# Reading the interface of an antibody Fv against a bacterial monooxygenase

## The chemical problem

The target was an antibiotic biosynthesis monooxygenase from a Deltaproteobacteria bacterium, possibly represented here by one domain only. The site posed a mixed problem: oily helical side chains lay close to a polar loop, an exposed strand and scattered charges of both signs. A binder had to cover the oily part without stranding polar groups, and to answer the charges around it. The binder was an antibody Fv, with its heavy and light variable domains called VH and VL. Structures and rankings alike were computed, and no experiment stands behind them.

Target sequence: MALTKIIIERKIKPGMENEFKRLMQEVLSRAVHSDGFISGETLQSVDDPTLYVTISQWKDISFWNDWVNSTERKKRQEEYERILSEPTRILALRYE

Starting Fv, the first baseline: VH: EVQLQESGPSLVKPSQTLSLTCSVTGVSVGHYLRNWIRKFPGNKFEYMGYIYNEELIDYNPSLKSRISFTRDTSKNQFYLKLNSVTTEDTATYYCAIVRLDIWGAGTTVTVSS VL: DVVMTQSPVSLPVSLGDQASISCRSSQSLLDDDGNAYVHWFLQKPGQSPKLLIYKASKRQSGVPDRFSGSGSGTDFTFKISRVEAEDLGVYFCFQKSHEPPTFGGGTKLEIK

Folding the sequences together gives this model.
């Protein structure tokens, strides 16, 4: 079992910042209760204020897969899709 | 390795405020879910709540009017304050992270005149 | 609050016996995906609780396979296939399907 880091990149449509922050807080409040969740934070790009990056750490990839494929998380992803200018990009990484 | 240690008074008088510290080593707790749990005499546990950051804090409704959580990331610590204690608050208090995977050793607090 | 009713309160065994502990919730713990967020902890004397089983049936990393959990909805069971001396202590069920999370009253596993 290897610690897993997840990097999620989202570009939001201009003017959707408040909706994104609301949705992000709702998703975070659910994710912190997930089995295997260790930590997470969301940061905004200094060069592109519409670009947000979420960095999270999980006990292993199976816990991330359980969360990302959960009914609750899929519903939230559909809400994200409505306010994004590009598809969500996700990188699942392990320590070498 | 990650370790948690609770500290604070072992005896508190009724009506006073109980203040406890959880000190963490082996990881920076800045973005971790930090929990407080207590165990009453008779093996009865109560989940007290958590602090993730200043915008995401949750308290057990039974304690909501009396309890607060804070943190100090520069000291790698987080804190519990419980106001207006009674003898019914006598318990062993635990801190925990990683969704109750990693617990401190516990500290016993007696509320007595 | 969800009440977790755990039985028996005390479970005397001989080493090598199978042990079985029951936990019943006052309401269904299933989510939309069919998961029940029931955990089982062991607290040995003088130690803090240790997570053994999560999500009703999944073993935490490093937990021997003689420990198992099962159940769905409102009825949950924890089993030890062959009790060893290191298994003695108090077992607690715990639910986090509903807020606030709640614990069962404990089952003391002890030698006959």

Residues were numbered sequentially along each chain, not by an antibody scheme. Each trial was compared with the baseline of the moment, which changed only when a variant was predicted to be better.

## The V32 helix and the VL flank

Trial 1 combined two VH mutations, L33->K in CDR-H1 and L56->A in CDR-H2. Under the L33->K/L56->A variant, interaction with the target was predicted to be strongly disfavoured. In the baseline, L33 lay against the target's V32, and L56 covered the target's L28, S29 and V32. The variant gave no reliable model of the complex, so its new contacts could not be read. A charged lysine and a small alanine probably both suited this oily patch poorly, but their shares could not be separated.

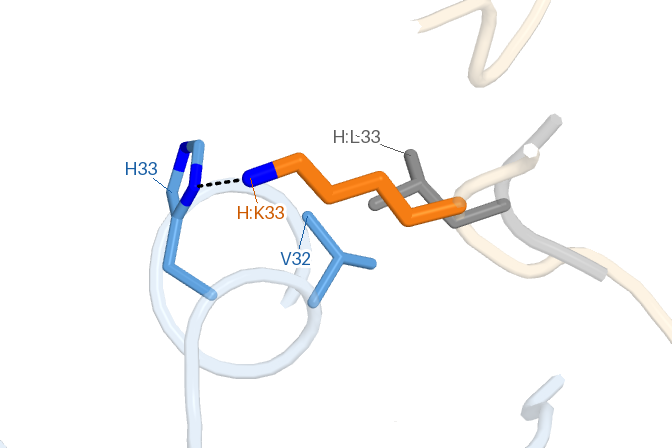
Close-up of VH L33->K, with the old side chain in gray, the new one in orange and the target's V32 and H33 in blue. In every panel, a dashed line is a polar contact in that particular model; the text follows the consensus of the predictions, so the two can differ.

Trial 2 made the VL mutation D33->S in CDR-L1. With D33->S in place, the target was predicted to be engaged less well than by the baseline. D33 had hydrogen-bonded to both the side chain and the backbone of the target's T71, while touching S70 as well. S33 kept no lasting contact. VL K58 gained a salt bridge with the target's D66, which evidently did not compensate. Serine is shorter and uncharged, which may be why it could not replace the aspartate.

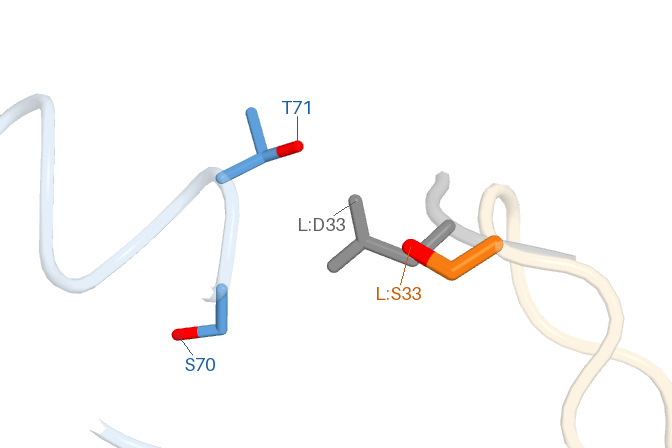
Close-up of VL D33->S beside the target's S70 and T71.

Trial 3 made the VL mutation Y37->L, also in CDR-L1. Summed up in a word, Y37->L was predicted to be neutral. Tyrosine had only grazed the target's D35, and leucine did the same. Nearby, VL K55 came to rest against D35 and VL K58 formed a salt bridge with the target's D66, without a predicted gain. A side chain with so little contact probably had little to lose.

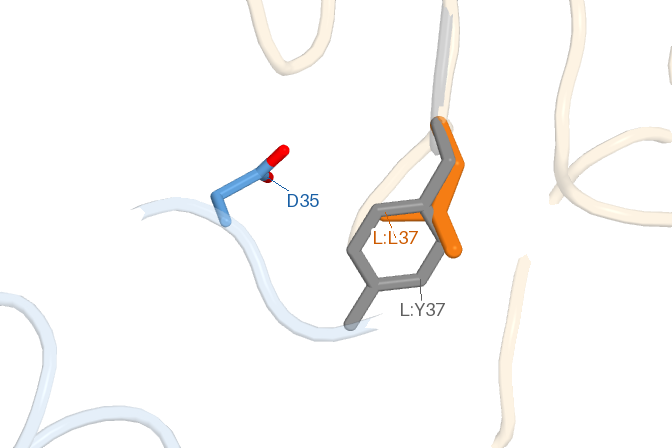
Close-up of VL Y37->L near the target's D35.

Trial 4 paired VH L33->Y in CDR-H1 with VL K96->D in CDR-L3. The computed call on L33->Y/K96->D was no difference from the baseline. Y33 reached more of the target than L33 had, touching L28, A31, V32 and F37 and hydrogen-bonding to the backbone of L28. At VL 96, the lysine's salt bridge with the target's D35 was lost, as was its hydrogen bond to the backbone of H33; D96 instead bonded to and touched H33. VH Y52 and L56 also lost contact with V32. Gains and losses may have cancelled, though the pair hides what either mutation did alone.

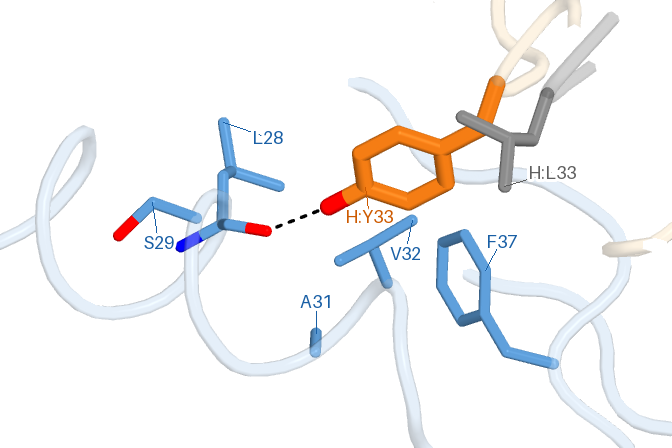
Close-up of VH L33->Y among the target's L28, S29, A31, V32 and F37.

## The F37 pocket, the neighbouring strand and the charged rim

Trial 5 joined VH Y52->W in CDR-H2 to VL D32->N in CDR-L1. On a first reading, Y52->W/D32->N was predicted to hurt binding badly. W52 still covered the target's L28, V32 and F37 and now touched G40, but the hydrogen bond that Y52 had made to the G40 backbone was gone. N32 lost its predecessor's contact with the target's T71. The extra bulk of tryptophan may have been hard to accommodate, but the contacts do not explain so large a drop, nor divide it between the two mutations.

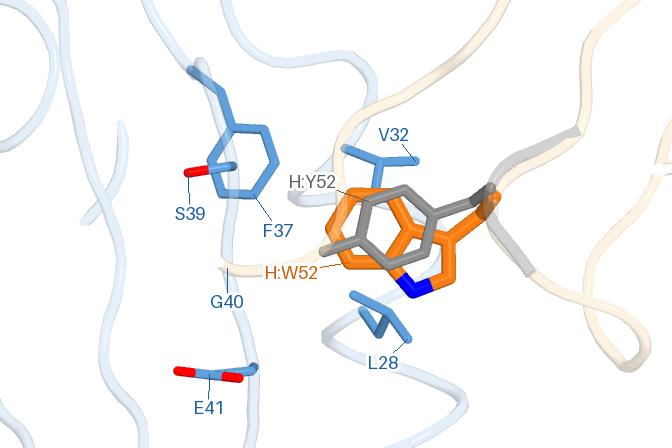
Close-up of VH Y52->W around the target's L28, V32, F37, S39, G40 and E41.

Trial 6 made the VL mutation K55->H in CDR-L2. Under the K55->H variant, interaction with the target was predicted to be disfavoured. K55 had held a salt bridge with the target's D66. H55 turned to the target's D35 instead, touching it and forming a hydrogen bond, while VL Y54 lost its own contact there. VL K58 took over the bridge to D66, yet the ranking still fell. Histidine, shorter and less reliably charged than lysine, was probably a weaker partner for this acidic edge.

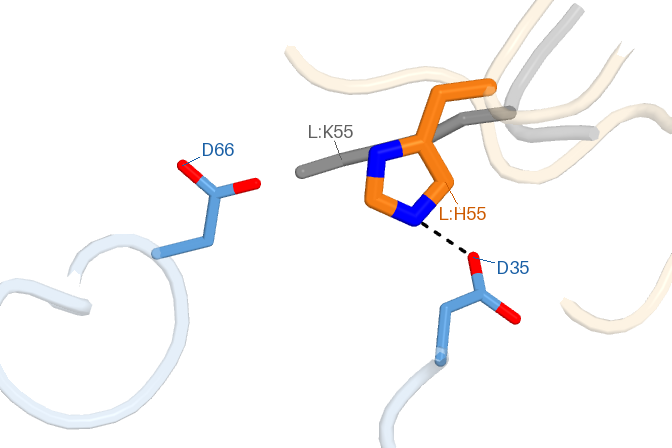
Close-up of VL K55->H with the target's D35 and D66.

Trial 7 made the VH mutation H31->V in CDR-H1. With H31->V in place, the target was predicted to be engaged as well as by the baseline. Histidine had touched the target's E41 and hydrogen-bonded to it. Valine gave up both interactions and kept only slight contact with I38, S39 and G40. The bond to E41 therefore seemed to add little, perhaps because a polar contact of this kind can cost about as much to form as it returns.

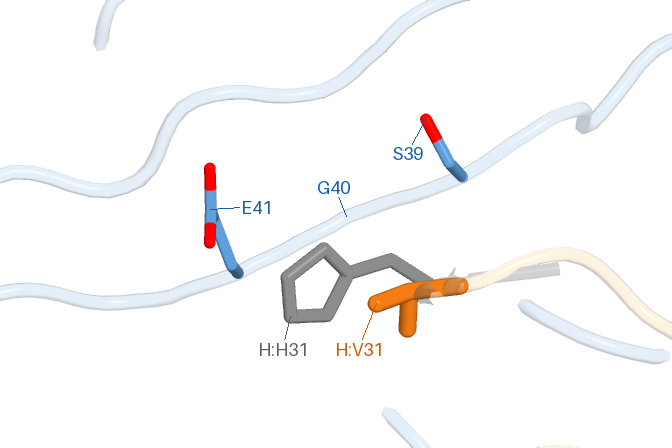
Close-up of VH H31->V near the target's S39, G40 and E41.

Trial 8 made the VH mutation Y50->R in CDR-H2. In a word, Y50->R was predicted to be worse. R50 preserved both the contact and the hydrogen bond that Y50 had made with the target's H33, but it lost the tyrosine's contact with V32. The bond between VH H31 and the target's E41 also disappeared. A charged arginine probably suited the oily surface at V32 less well than an aromatic ring.

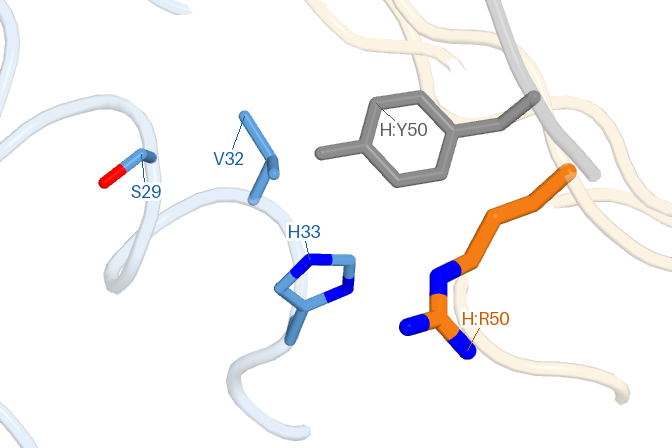
Close-up of VH Y50->R beside the target's S29, V32 and H33.

Trial 9 combined VH Y32->E in CDR-H1 with VH R99->S in CDR-H3. The computed call on Y32->E/R99->S was worse. Y32 had lain against the target's I38 and S39; E32 kept only I38, where an acidic group was probably a poor match for an oily side chain. R99 had made little contact, whereas S99 hydrogen-bonded to the backbone of the target's F37 and, through its own backbone, to K59. Meanwhile VH D101 lost its salt bridge with K59. The pair leaves the cause open.

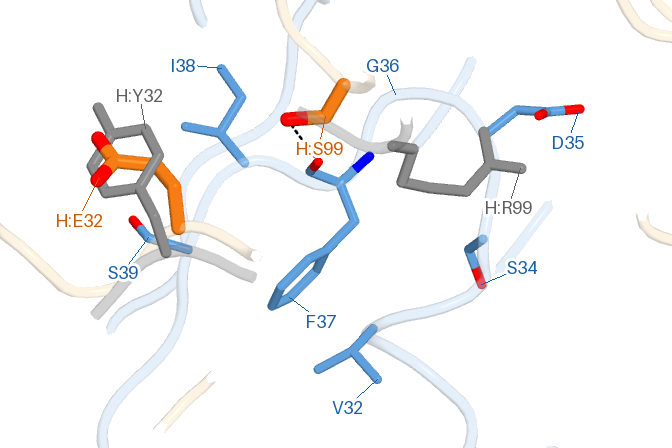
Close-up of VH Y32->E and R99->S, with the target's V32, S34, D35, G36, F37, I38 and S39.

Trial 10 paired VH E55->I in CDR-H2 with VL Y54->S, a framework position beside CDR-L2. On balance, E55->I/Y54->S was predicted to hurt binding. E55 had used its backbone to hydrogen-bond to the target's Q25, and I55 held no steady contact. Y54 had covered the target's D35 and F63, while S54 only grazed D35. VL K58 now touched F63 and bonded to S62. Serine's small size probably left F63 less well covered, but the share due to either mutation is unknown.

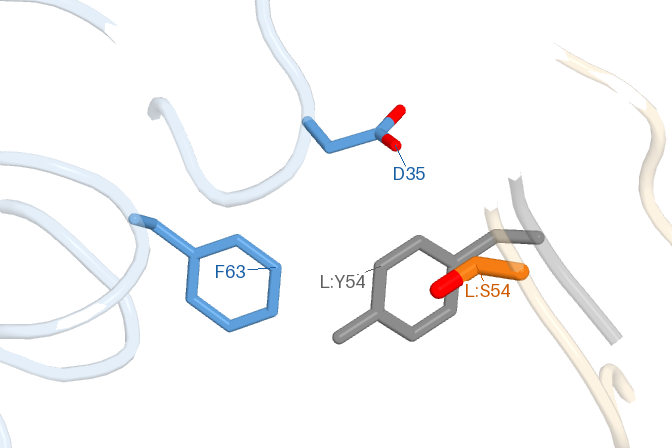
Close-up of VL Y54->S with the target's D35 and F63.

## The CDR-H2 surface over L28 and V32

Trial 11 made the VH mutation Y52->F in CDR-H2. Under the Y52->F variant, interaction with the target was predicted to be favoured, and F52 entered the baseline. The ring stayed against the target's L28, V32 and F37 and also touched G40, while the tyrosine's hydrogen bond to the G40 backbone was lost. That bond was evidently dispensable in the model. Phenylalanine, lacking the polar hydroxyl, probably suited these oily neighbours better.

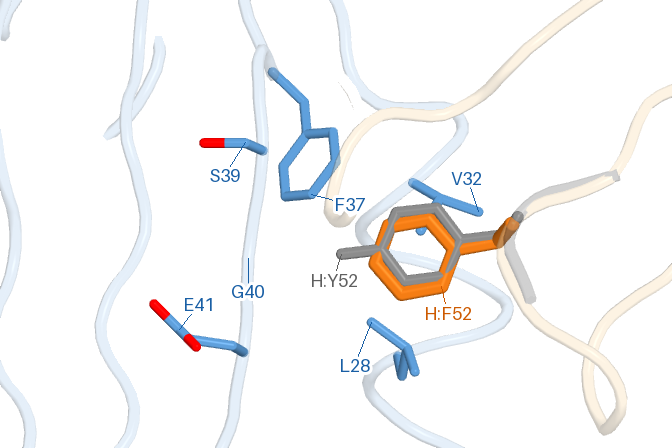
Close-up of VH Y52->F among the target's L28, V32, F37, S39, G40 and E41.

Trial 12 made the VH mutation Y32->L in CDR-H1. With Y32->L in place, the target was predicted to be engaged less well than by the new baseline. Leucine still touched the target's I38 but no longer reached S39. It is oily enough for I38, so the shortfall probably reflected the loss of tyrosine's larger ring and its polar end.

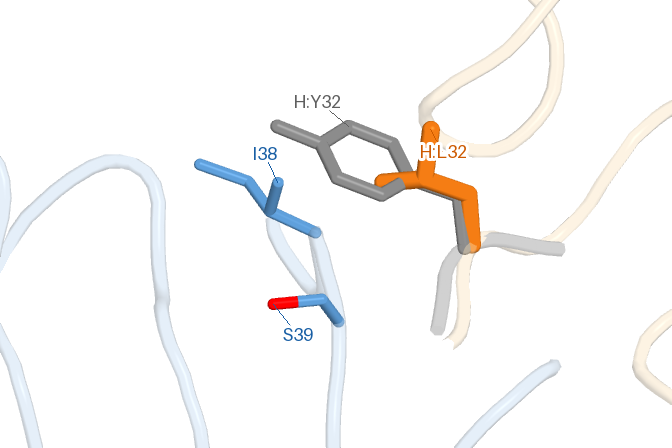
Close-up of VH Y32->L at the target's I38 and S39.

Trial 13 combined VH F52->I in CDR-H2 with VH D101->W in CDR-H3. In a word, F52->I/D101->W was predicted to be worse. I52 touched only V32, giving up the target's L28, F37 and G40. W101 spread over D35, G36, K59 and F63 but lost the aspartate's salt bridge with K59. VH H31 also left E41. Isoleucine, smaller and not aromatic, probably filled the space at 52 less well, though the change at 101 may have contributed.

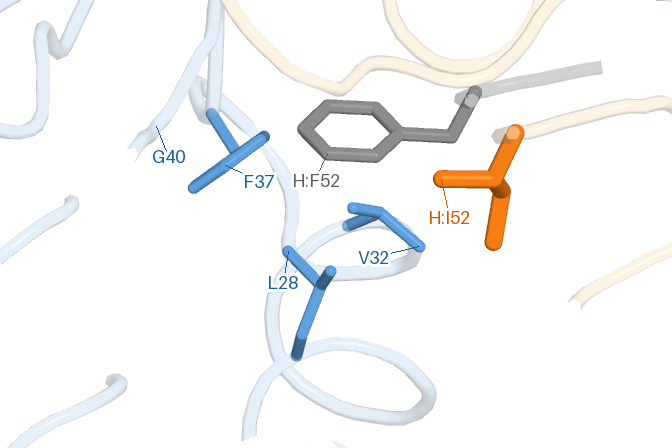
Close-up of VH F52->I with the target's L28, V32, F37 and G40.

Trial 14 made the VH mutation L56->F in CDR-H2. The computed call on L56->F was much worse. L56 had covered the target's L28, S29 and V32; with phenylalanine, the complex could not be modelled reliably, so there were no new contacts to interpret. The larger ring may simply have been too bulky here.

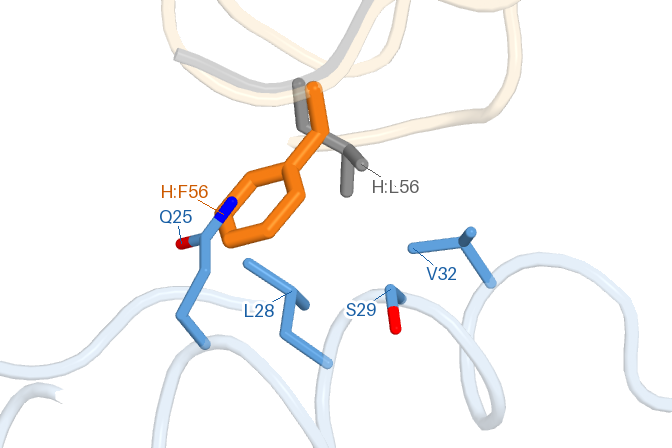
Close-up of VH L56->F, laid onto the earlier design's pose, with the target's Q25, L28, S29 and V32.

## The H33–D35 loop and its surroundings

Trial 15 made the VH mutation R99->N in CDR-H3. At first reading, R99->N was predicted to help binding, and N99 joined F52 in the baseline. In that baseline, R99 had touched the target's H33 and hydrogen-bonded to its backbone. N99 kept the contact with H33 and bonded instead to the backbones of V32 and S34. Small contacts from VH F52 to G40 and from V98 to I38 were lost. A short, neutral, polar side chain probably suited this loop better than a long, charged one.

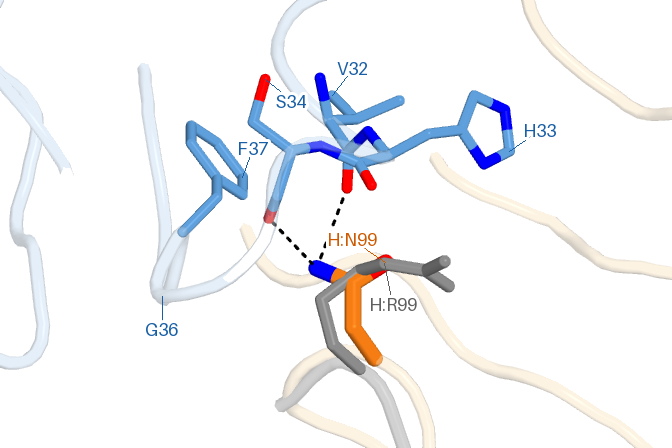
Close-up of VH R99->N with the target's V32, H33, S34, G36 and F37.

Trial 16 paired VH D58->G in CDR-H2 with VL K96->Y in CDR-L3. Under the D58->G/K96->Y variant, interaction with the target was predicted to be favoured, and both mutations entered the baseline. Position 58 had no steady contact before or after. K96 had formed a salt bridge with the target's D35 and a hydrogen bond to the backbone of H33; Y96 lay against D35 and hydrogen-bonded to it. VH N99 also turned to D35, leaving H33 and the S34 backbone. Tyrosine's mix of ring and hydroxyl may have suited D35, but the gain cannot be assigned to K96->Y alone.

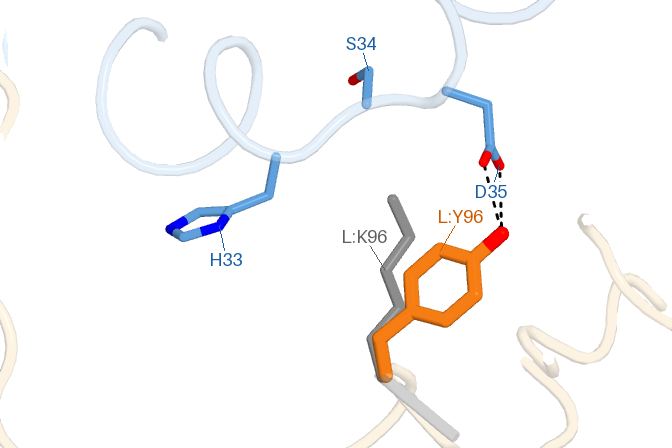
Close-up of VL K96->Y near the target's H33, S34 and D35.

Trial 17 made the VH mutation L56->A in CDR-H2. With L56->A in place, the target was predicted to be engaged less well than by the baseline. Alanine kept none of the leucine's contacts with the target's L28, S29 and V32. It was probably too small to cover them.

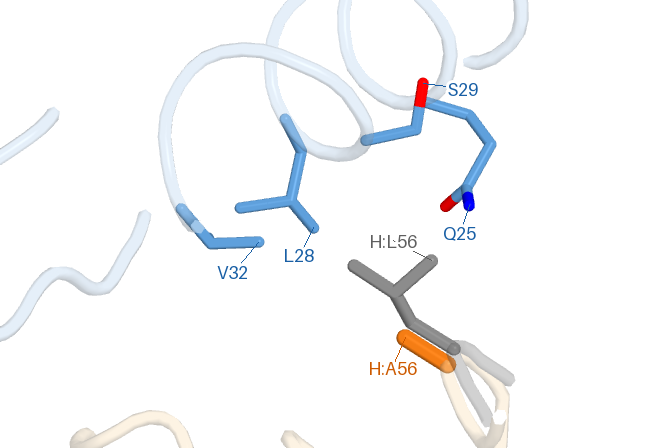
Close-up of VH L56->A with the target's Q25, L28, S29 and V32.

Trial 18 combined VH Y50->Q in CDR-H2 with VL K55->P in CDR-L2. In a word, Y50->Q/K55->P was predicted to be much worse. Q50 still touched the target's H33, as Y50 had. P55 only grazed D35 and lost the lysine's salt bridge with D66, which an uncharged proline cannot form. The backbone bond from VH E55 to Q25 went too, and new hydrogen bonds from VL H39, Y54 and K58 did not make up the difference. The two mutations' shares remain unresolved.

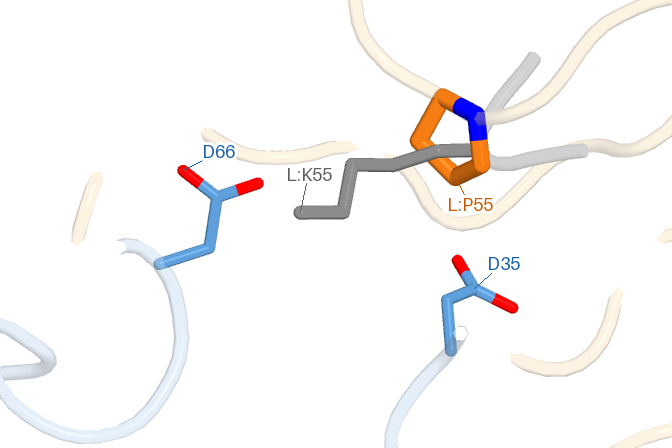
Close-up of VL K55->P with the target's D35 and D66.

The best design was therefore the baseline set in trial 16, carrying VH Y52->F, D58->G and R99->N with VL K96->Y. It was predicted to be far better than the starting Fv.

Final Fv: VH: EVQLQESGPSLVKPSQTLSLTCSVTGVSVGHYLRNWIRKFPGNKFEYMGYIFNEELIGYNPSLKSRISFTRDTSKNQFYLKLNSVTTEDTATYYCAIVNLDIWGAGTTVTVSS VL: DVVMTQSPVSLPVSLGDQASISCRSSQSLLDDDGNAYVHWFLQKPGQSPKLLIYKASKRQSGVPDRFSGSGSGTDFTFKISRVEAEDLGVYFCFQYSHEPPTFGGGTKLEIK

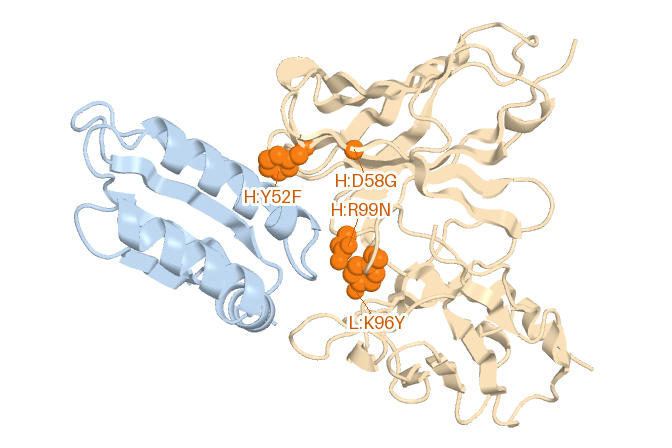
The whole final complex, with the target in pale blue, the binder in pale orange and the side chains that differ from the start as orange spheres.

## What this target wants from a binder

The predictions favored an oily VH centre. At VH 52, phenylalanine over the target's L28, V32 and F37 ranked above tyrosine; tryptophan and isoleucine fared worse, though each was tried with a second mutation. VH 56 called for leucine, since alanine was too little and phenylalanine apparently too much. VH 32 favored tyrosine against I38 and S39, over leucine and, in a pair, glutamate. At VH 50, tyrosine was preferred to arginine, while glutamine was tested only in a pair.

Around that centre, matched polar groups mattered. VL D33 served T71, and VL K55 served D66; losing either side chain accompanied a predicted decline. Asparagine at VH 99 was favored over arginine beside the H33–D35 loop. Tyrosine at VL 96 looked promising against D35, but came with D58->G. VH 31 and VL 37 tolerated change and offered little leverage by themselves.

The predictions therefore advise against placing charge on the oily patch, resizing VH L56, or giving up the partners of T71 and D66. They also caution against counting hydrogen bonds: the one from VH Y52 to G40 was lost in a variant predicted to be better.